# Arginines Beside a Greasy Patch: An Fv Against UPF0102 Protein A0U89_06760

## The site and the starting Fv

The target is UPF0102 protein A0U89_06760 from Acetobacteraceae, and its sequence here may cover one domain.

Target sequence: MSYRTGLAAEERAASLLVQEGWEILARRVRTPFGELDLIAANNEMLLMVEVKRRATLVDAAFSVSRRQAERLLAATDFILQTKPDWQREDTRFDILILDAELRVRRVKDALRLM

The site poses a mixed chemical problem. Arg54, Arg66, Arg67 and Arg71 offer positive charge, and Glu70 sits among them as a lone acid. Close by lies a nonpolar surface formed by Phe33, Ala61, Phe62, Val64 and Met114. A binder has to answer the charges without burying a polar group against the greasy patch.

The structures and binding outcomes described here are all computed from modelled complexes; none was measured.

The starting binder was an antibody Fv, numbered sequentially along each chain.

Starting Fv: VH: EVQLVESGGGLVQPGGSLRLSCAASGFTYPGFDVHWVRQAPGKGLEWVGWIESDDGDTDYADSVKGRFTISADTSKNTAYLQMNSLRAEDTAVYYCARDTLKGYYWGQGTLVTVSS VL: DIQMTQSPSSLSASVGDRVTITCRASQDIYKFLAWYQQKPGKAPKLLIYSASTLQSGVPSRFSGSGSGTDFTLTISSLQPEDFATYYCQQTFRDPETFGQGTKVEIK

Co-folded model of the target and the binder:
């Protein structure tokens, strides 16, 4: 979970997603398995987004722990069970890594690395 | 490859302090969770606490809350365990561990002995 | 805190035996359960995470099952290198507590 300095990074990430044509469905969503940073959708896809701040843009494999990935997957299952009207044909997990200058690396479909 | 090496263990008197280091070898120190786990001689594993090195979030086992502090210095690729007000029951081998999507890494452990 | 209770505390077995170790959580931990093997003088080694997912490089004779509160590690045909102490750990909530361990000894 990010702290207060992560609000700027989260707002930058949400802004980027809107510019790409995503609708932001929710932010900072609490579940029994943890908090999801951003949930977005288009007509075909439900997108779960984890926002990470780093000093530099780095390899996603070192940006998310296996334990965090397990929690994100469980939280996603919870959301799909409790919010069926958010469901789309596809679900994907992206990581947005932001450096100190809020420059962004997007790692699409990051949880398939598990 | 990421490798973890603990250092800083040794003999200390009750009530004393000691700082352990967990150095990641390899290249850039990315944000990741670092856990500390200890094992008293002849006993089982005990989770001590963890830090997310990016934002400094920490949590601790009740047995060490208020006495131990976990921190990280990303410029040195190192996490730390500051142990204060040490007691005989803190005697253990201390391991650091790092959970990543590429693998789960443990250090070799460093022995802390608290004895008068 | 979530308490993890392993059973048995120790067991003796022969090469080729099927070995079953159980772990019970004091509350629902879903599938957030890991199993570790530890040999004397060495750091623990992860065997299984998410209750049943085998870590890469771990022999297929190791398997895990369960969800909720009751979990099982099974070694289908014990090998000489499997004499070790085994720990479960819940990874659902802090503190991420371990079971007390199960020592597997040669008969």
């Amino acid at each position: 979970m990010s702290y207060r300095t992560g609000l700027a990074a989260e707002e930058r990430a949400a802004s980027l997603l809107v510019q790409e044509g995503w609708e932001i469905l929710a932010r900072r969503v609490r579940t029994p398995f943890g908090e999801l940073d951003l949930i977005a959708a288009n007509n075909e896809m439900l997108l779960m987004v984890e926002v990470k701040r780093r000093a530099t843009l780095v390899d996603a494999a070192f940006s998310v722990s296996r334990r965090q990935a397990e929690r994100l997957l469980a939280a996603t299952d919870f959301i799909l069970q409790t919010k069926p009207d958010w469901q789309r044909e596809d679900t994907r997990f992206d990581i947005l890594i932001l450096d100190a200058e809020l420059r962004v690396r997007r790692v699409k479909d990051a949880l398939r690395l598990m | 490859e990421v490798q973890l090496v603990e250092s800083g263990g040794g003999l200390v008197q009750p009530g004393g302090s000691l700082r352990l280091s967990c150095a990641a070898s390899g290249f850039t120190y990315p944000g990741f969770d670092v856990h500390w786990v200890r094992q008293a001689p002849g006993k089982g594993l005990e989770w001590v606490g963890w830090i997310e090195s990016d934002d400094g979030d920490t949590d601790y086992a009740d047995s060490v809350k208020g006495r131990f502090t976990i921190s990280a210095d990303t410029s040195k690729n190192t996490a730390y365990l500051q142990m204060n007000s040490l007691r005989a029951e803190d005697t253990a081998v201390y391991y650091c561990a790092r959970d990543t999507l590429k693998g789960y890494y443990w250090g070799q452990g460093t022995l802390v002995t608290v004895s008068s | 805190d979530i308490q993890m209770t392993q059973s048995p505390s120790s067991l003796s077995a022969s090469v080729g035996d099927r070995v079953t170790i159980t772990c019970r959580a004091s509350q629902d931990i879903y599938k957030f359960l890991a199993w570790y093997q530890q040999k004397p003088g060495k750091a623990p080694k992860l065997l299984i995470y998410s209750a049943s997912t085998l870590q890469s490089g771990v022999p297929s004779r190791f398997s895990g099952s369960g969800s909720g509160t009751d979990f099982t590690l099974t070694i289908s045909s014990l090998q000489p290198e499997d004499f070790a102490t085994y720990y479960c750990q819940q990874t659902f909530r802090d503190p991420e507590t371990f079971g007390q361990g199960t020592k597997v000894e040669i008969k």

In its modelled complex, VH supplied Asp54 and Asp99 to target arginines and Leu101 to the nonpolar patch. VL set Phe32 against Phe33, Glu70, Arg71 and Ala74, and paired Glu96 with Arg67.

## The Ala61 patch and the Arg67 contact

The opening round combined two VH mutations, P30S in CDR-H1 and L101K in CDR-H3. The pair underperformed the parent sequence in silico by a wide margin. In the parent, Leu101 packed against target Ala61, Val64 and Met114 and shared a backbone-to-backbone hydrogen bond with Ala61, while Pro30 made only slight contact with Arg54 and Phe62. The variant gave no reliable modelled placement, so its new contacts cannot be described. A plausible reason is that lysine brought a charge to a nonpolar pocket.

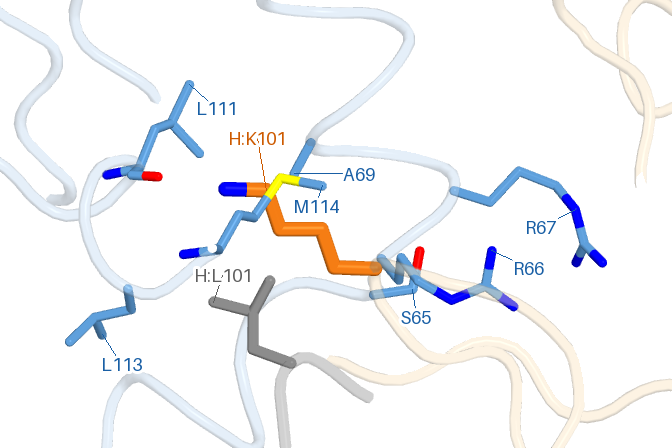
VH L101K modelled onto the parent pose near target Ser65, Arg66, Arg67, Leu111, Leu113 and Met114, with the old side chain gray, the new one orange and target residues blue. Each close-up shows one of several predicted models, with close polar atoms joined by dashes; some don't hold up in repeat predictions, and the text doesn't count them.

The next round changed CDR-L3 with R93K and E96R, both in VL. This variant underperformed in silico, by a plain margin. Glu96 had formed a salt bridge with target Arg67, and Arg93 had lightly touched Pro32 and Arg71. Again the model offered no trustworthy pose. Arginine at position 96 probably met Arg67 with like charge, whereas R93K at least preserved its charge.

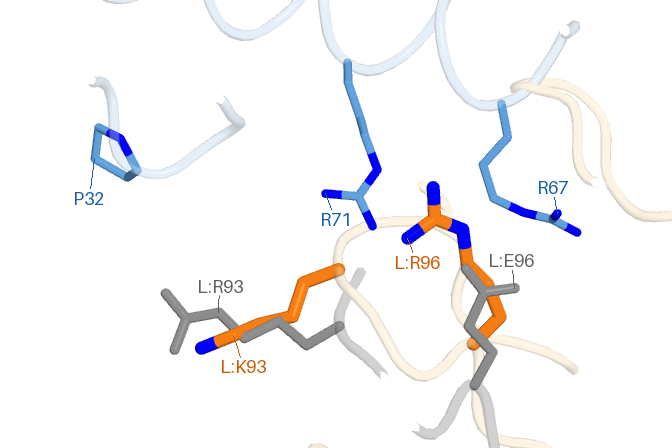
VL E96R and R93K modelled onto the parent pose beside target Pro32, Arg67 and Arg71.

VL was altered again, with S50G in CDR-L2 and E96T in CDR-L3. In silico the pair underperformed the parent sequence heavily. Ser50 had hydrogen-bonded to target Glu70, and Glu96 had held its salt bridge with Arg67. No dependable pose emerged to show what replaced them. Glycine has no side chain to offer Glu70 and threonine has no charge to offer Arg67, so the loss of both polar links is a reasonable inference.

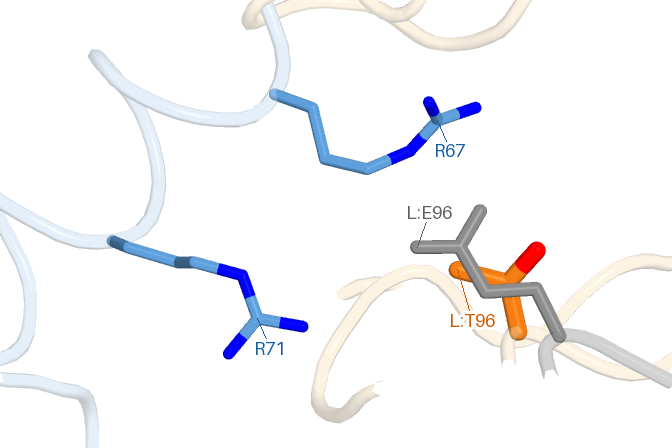
VL E96T modelled onto the parent pose beside target Arg67 and Arg71.

## CDR-H1 over Phe62 and CDR-H3 beside Arg66

P30L in CDR-H1 was then paired with D55G in CDR-H2, both in VH. The variant underperformed in silico, again plainly. Both parent residues sat at the margin: Pro30 lightly touched target Arg54 and Phe62, and Asp55 did the same with Met1. The new complex was not modelled with confidence, and these slender contacts do not explain the result.

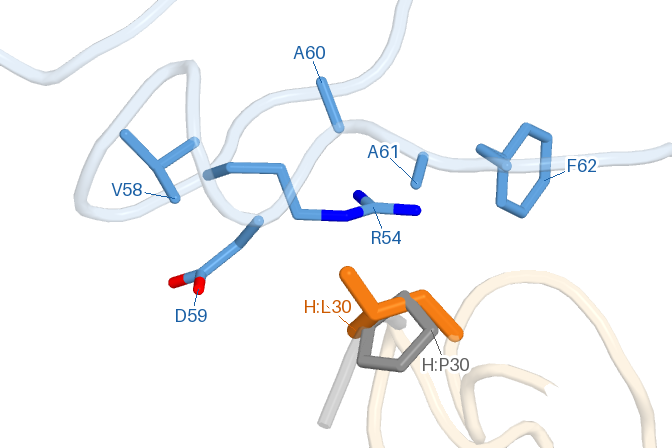
VH P30L near target Arg54, Val58, Asp59, Ala60, Ala61 and Phe62.

Another VH pair joined P30S in CDR-H1 to Y104E in CDR-H3. It outperformed the parent sequence in silico by a wide margin, and both mutations were carried forward. Tyr104 had only grazed target Arg66; Glu104 formed a salt bridge with it. Ser30 remained a light contact, now with Val58 and Phe62. Elsewhere, VH His35 came to pack on Arg67 and VL Leu46 on Arg66, while VL Phe92 gave up its packing on Phe33. The new opposite-charge pair is the likeliest contributor, though the two mutations were never separated.

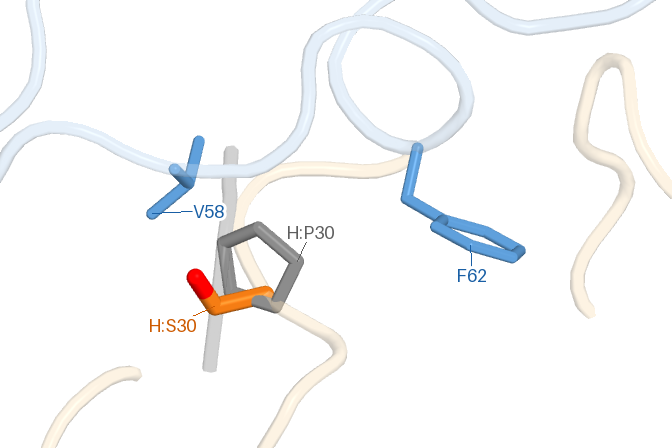
VH P30S beside target Val58 and Phe62.

From this new parent sequence, V34M in CDR-H1 and K102I in CDR-H3 were tried together in VH. They outperformed it in silico by a plain margin, and both were kept. Residue 34 had no steady contact with the target before or after. Lys102 had packed on target Ala61 and Phe62; Ile102 held both and added Leu113. An uncharged, nonpolar side chain probably suited that surface better, although any indirect effect of Met34 remains unresolved.

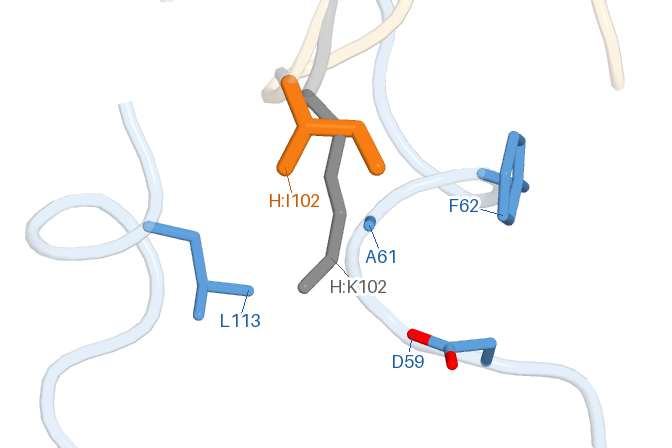
VH K102I near target Asp59, Ala61, Phe62 and Leu113.

## The CDR-H3 tip and the VL aromatics

L101A in VH CDR-H3 was combined with F32Y in VL CDR-L1. The result underperformed the updated parent sequence in silico by a large margin. Leu101 had packed on target Ala61, Val64, Leu113 and Met114; Ala101 reached only Phe62 and Met114 and lost the backbone hydrogen bond with Ala61. Tyr32 kept Glu70 but gave up Phe33 and Arg71. A salt bridge gained between VH Glu52 and target Lys52 did not offset the damage. Alanine's smaller size probably left the nonpolar patch poorly filled, but the share owed to F32Y is unknown.

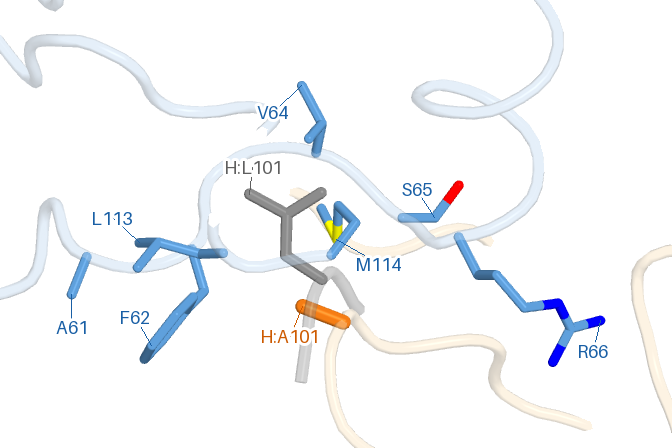
VH L101A near target Ala61, Phe62, Val64, Ser65, Arg66, Leu113 and Met114.

Larger aromatics came next: T100W in VH CDR-H3 and T91Y in VL CDR-L3. Together they underperformed in silico, plainly but not drastically. Trp100 still packed on target Phe62, as Thr100 had. Thr91 had used its backbone to hydrogen-bond Arg71; Tyr91 instead packed on Arg67 and Glu70 and hydrogen-bonded to Glu70. Meanwhile VH Leu101 moved its backbone bond from Ala61 to Val64 and stopped packing on Ala61, and VL Leu46 left Arg66. The added bulk may have disturbed these neighbors.

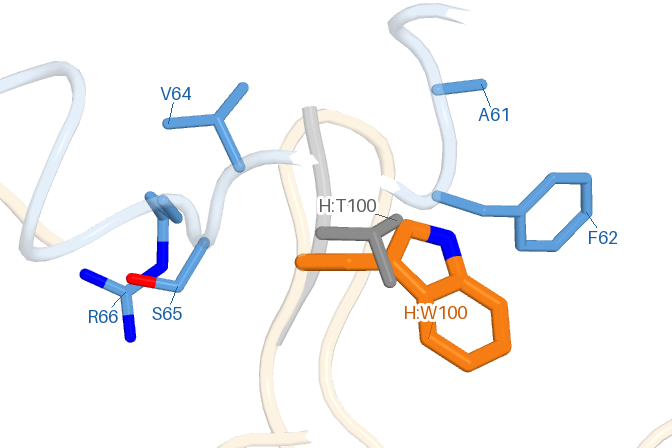
VH T100W near target Ala61, Phe62, Val64, Ser65 and Arg66.

Two VL aromatics were replaced at once, F32Q in CDR-L1 and Y49L in the framework. The variant underperformed heavily in silico. Phe32 had packed on target Phe33, Glu70 and Arg71, but Gln32 made only passing contact there and with Ala74. Tyr49 had covered Arg66, Glu70 and Met114; Leu49 retained Arg66 alone. VL Leu46 also lost Arg66, and VH Leu101 lost its packing on Ala61. The likely cost was aromatic surface, given up at two adjoining places.

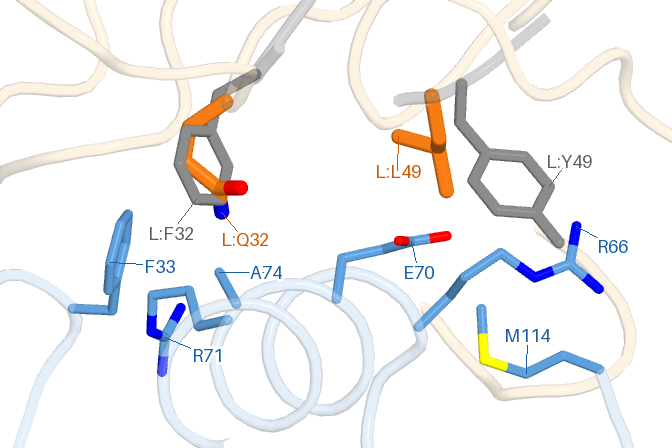
VL F32Q and Y49L near target Phe33, Arg66, Glu70, Arg71, Ala74 and Met114.

I102P in VH CDR-H3 was tested with D94N in VL CDR-L3. This pair underperformed the parent sequence in silico by a plain margin. Ile102 had packed on target Ala61, Phe62 and Leu113, and Pro102 held none of them steadily. Position 94 lacked a steady target contact in either form. Nearby, Thr100 lost Phe62, and Leu101 shifted its backbone bond from Ala61 to Val64. Proline's rigid ring may have been a poor substitute in this loop.

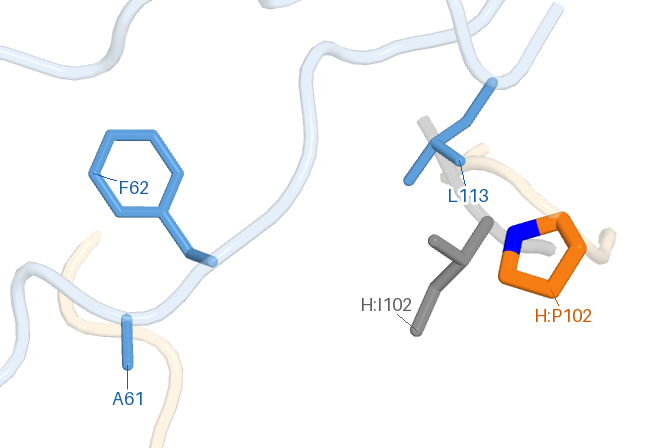
VH I102P beside target Ala61, Phe62 and Leu113.

## CDR-H1 and the CDR-H2 acid

F32I in VH CDR-H1 accompanied F92H in VL CDR-L3. In silico the variant performed on a par with the parent sequence, which was retained. VH Phe32 had packed on target Phe62, and Ile32 did not do so steadily. VL Phe92 had given Arg71 a backbone hydrogen bond that was absent with His92. VH Leu101 gained packing on Leu111, which may have compensated in part.

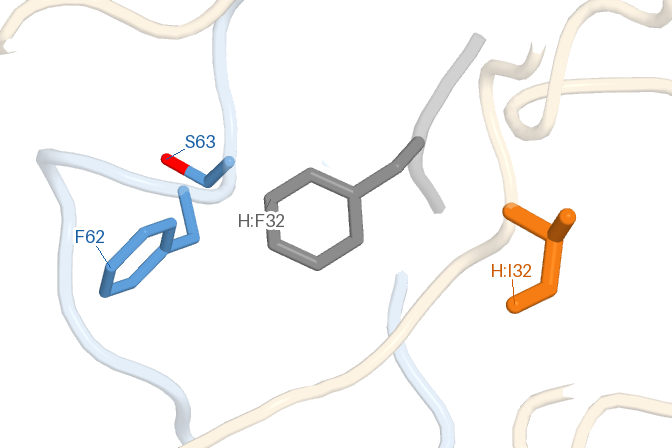
VH F32I beside target Phe62 and Ser63.

Two VH loops changed with D54K in CDR-H2 and T100G in CDR-H3. The pair fell far behind the parent sequence, underperforming in silico. Asp54 had made salt bridges with target Lys52 and Arg54, despite lying near the like charge of Glu50; Lys54 made only loose contact with all three. Thr100 had packed on Phe62, a contact Gly100 lost. Reversing the charge beside Lys52 and Arg54 was probably unfavorable, though T100G may have added to the deficit.

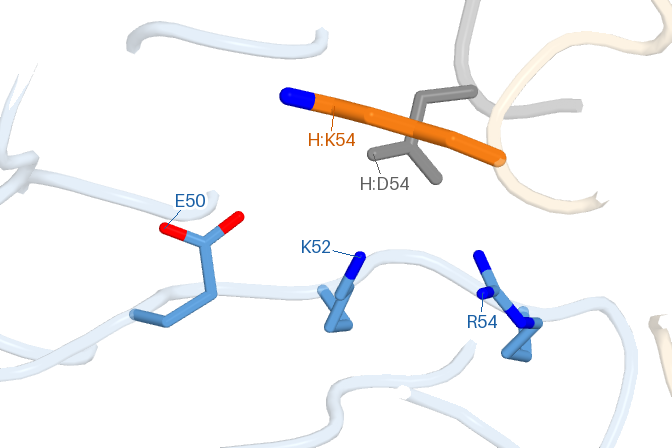
VH D54K near target Glu50, Lys52 and Arg54.

The same CDR-H2 position was revisited with D54Y, alongside Y105W in CDR-H3, again both in VH. Predicted performance was essentially level with the parent sequence, and neither mutation was adopted. Tyr54 gave up the salt bridges but packed on target Arg53 and Arg54, while VH Asp55 formed a new salt bridge with Arg53. Residue 105 went from a faint touch on Phe62 to no steady contact. Aromatic packing on arginine, together with the neighboring acid, may have made up for the lost charge.

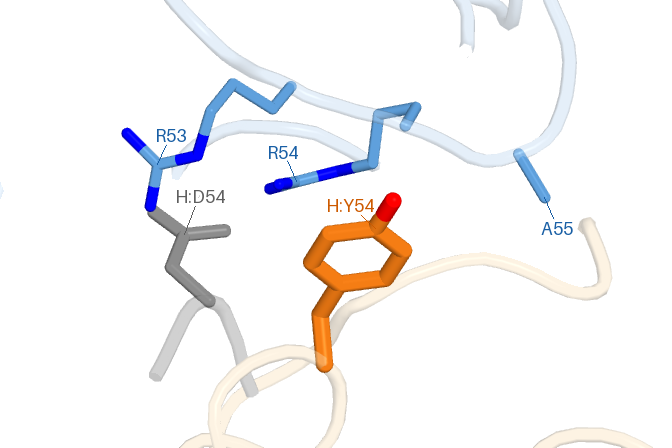
VH D54Y near target Arg53, Arg54 and Ala55, with the old binder laid onto the new pose.

## Asp99, Tyr49 and the flanking aromatics

D99W and L101Y placed two large aromatics in VH CDR-H3. The double mutant underperformed in silico by a wide margin. Asp99 had formed a salt bridge with target Arg67 and side-chain hydrogen bonds to the backbone of Arg66 and Arg67; Trp99 packed on Ser65, Arg66 and Ala69 without them. Tyr101 kept Ala61 and Val64 and reached Ile95, Val107 and Ala110, but lost Leu113, Met114 and the backbone bond with Ala61. The Glu104 salt bridge with Arg66 disappeared too. Losing Asp99's charge probably hurt, but the mutations cannot be ranked.

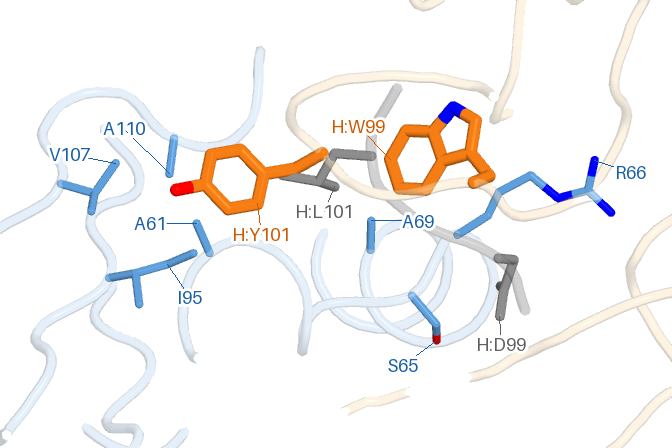
VH L101Y and D99W near target Ala61, Ser65, Arg66, Ala69, Ile95, Val107 and Ala110.

In VH CDR-H1, F27Q was joined by F32L. The outcome was near parity in silico, and the parent sequence stood. Both phenylalanines had packed on target Phe62; Gln27 only skimmed it, and Leu32 had no steady contact. VH Ser30 began packing on Arg54. This edge of the interface apparently tolerated the loss of aromatic surface.

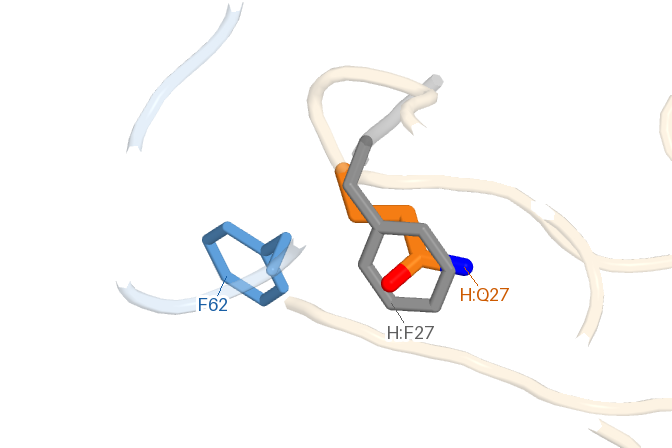
VH F27Q beside target Phe62.

VL then received Y30A in CDR-L1 and Y49D in the framework. The variant underperformed the parent sequence in silico by a large margin. Tyr30 had packed on target Phe33, which Ala30 scarcely reached. Tyr49 had packed on Arg66, Glu70 and Met114, whereas Asp49 sat close to Glu70 with the same charge. VH Asp99 lost its salt bridge with Arg67, although Glu104 picked one up. Repulsion between Asp49 and Glu70 is a likely part of the penalty.

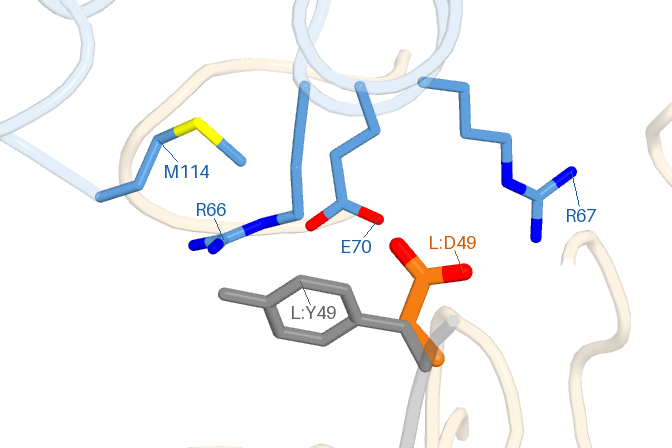
VL Y49D near target Arg66, Arg67, Glu70 and Met114.

F32A in VH CDR-H1 was paired with F92H in VL CDR-L3. Its in silico performance matched the parent sequence closely, and no change was carried forward. Ala32 lost the packing of Phe32 on target Phe62. His92 kept the backbone hydrogen bond to Arg71. Because that bond comes from the backbone, it need not depend on a phenylalanine side chain.

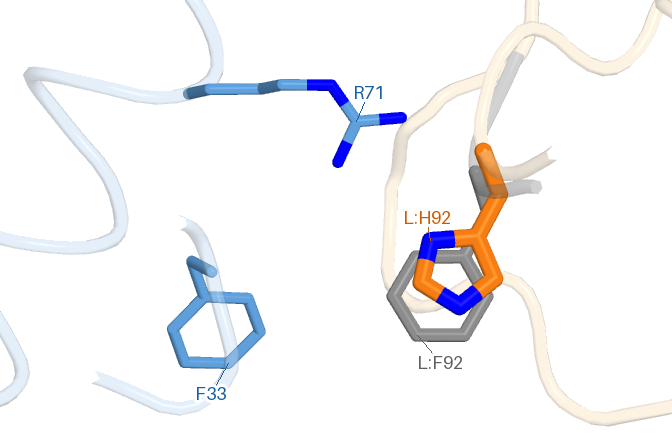
VL F92H beside target Phe33 and Arg71.

D33T in CDR-H1 and D99W in CDR-H3, both in VH, removed two acids. The pair underperformed in silico by a plain margin, and the modelled binding pose shifted. Residue 33 lightly touched target Ser65 in both forms. Trp99 packed on Val64, Ser65, Arg66 and Ala69, but the bonds Asp99 had made to Arg66 and Arg67 were gone. VH Asp54 also lost its salt bridges with Lys52 and Arg54. Swapping an acid for a bulky neutral ring beside arginines probably contributed.

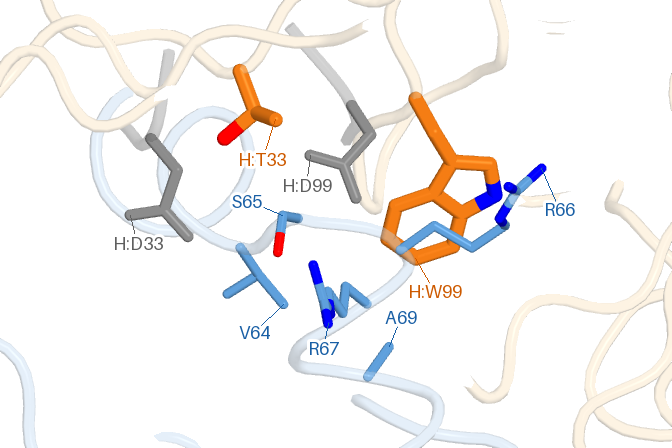
VH D99W and D33T near target Val64, Ser65, Arg66, Arg67 and Ala69.

The best design overall was therefore the parent sequence carrying VH P30S, V34M, K102I and Y104E. It outperformed the starting Fv in silico by a wide margin, and its interface was modelled with confidence.

Final Fv: VH: EVQLVESGGGLVQPGGSLRLSCAASGFTYSGFDMHWVRQAPGKGLEWVGWIESDDGDTDYADSVKGRFTISADTSKNTAYLQMNSLRAEDTAVYYCARDTLIGEYWGQGTLVTVSS VL: DIQMTQSPSSLSASVGDRVTITCRASQDIYKFLAWYQQKPGKAPKLLIYSASTLQSGVPSRFSGSGSGTDFTLTISSLQPEDFATYYCQQTFRDPETFGQGTKVEIK

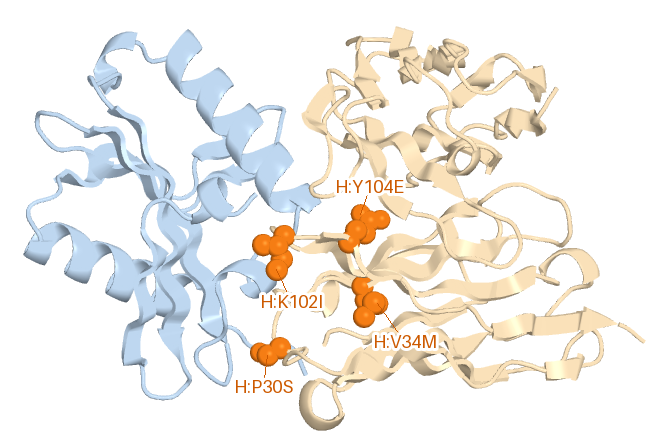
The whole final complex, with the target pale blue, the binder pale orange and the side chains that differ from the start shown as orange spheres.

## What this target wants from a binder

The predictions favored acids placed against the target's arginines. VH Asp99 served Arg66 and Arg67, VH Glu104 served Arg66, and VL Glu96 served Arg67. Every variant that replaced Asp99 or Glu96 underperformed, though always with a second mutation present. VH position 54 was more forgiving: tyrosine held level, while lysine, tested with T100G, did badly. Acid was not welcome everywhere, since aspartate at VL 49 lay close to target Glu70.

The nonpolar patch around Ala61, Val64, Leu113 and Met114 favored leucine at VH 101. Lysine, alanine and tyrosine there all belonged to variants that lost heavily. Next to it, VH 102 favored isoleucine over lysine, and proline is best avoided.

On the VL side, the predictions favored Phe32 and Tyr49, whose replacements always came in losing pairs. Ser50, which hydrogen-bonded to Glu70, also looks worth keeping, but its only test was shared with E96T.

Freedom lay at the edges. VH Phe27 and Phe32 and VL Phe92 all accepted substitutions with little predicted change, so they are sensible places to vary the sequence. The surest course is to keep the acids facing Arg66 and Arg67, keep leucine in the nonpolar patch, and avoid positive charge at either place.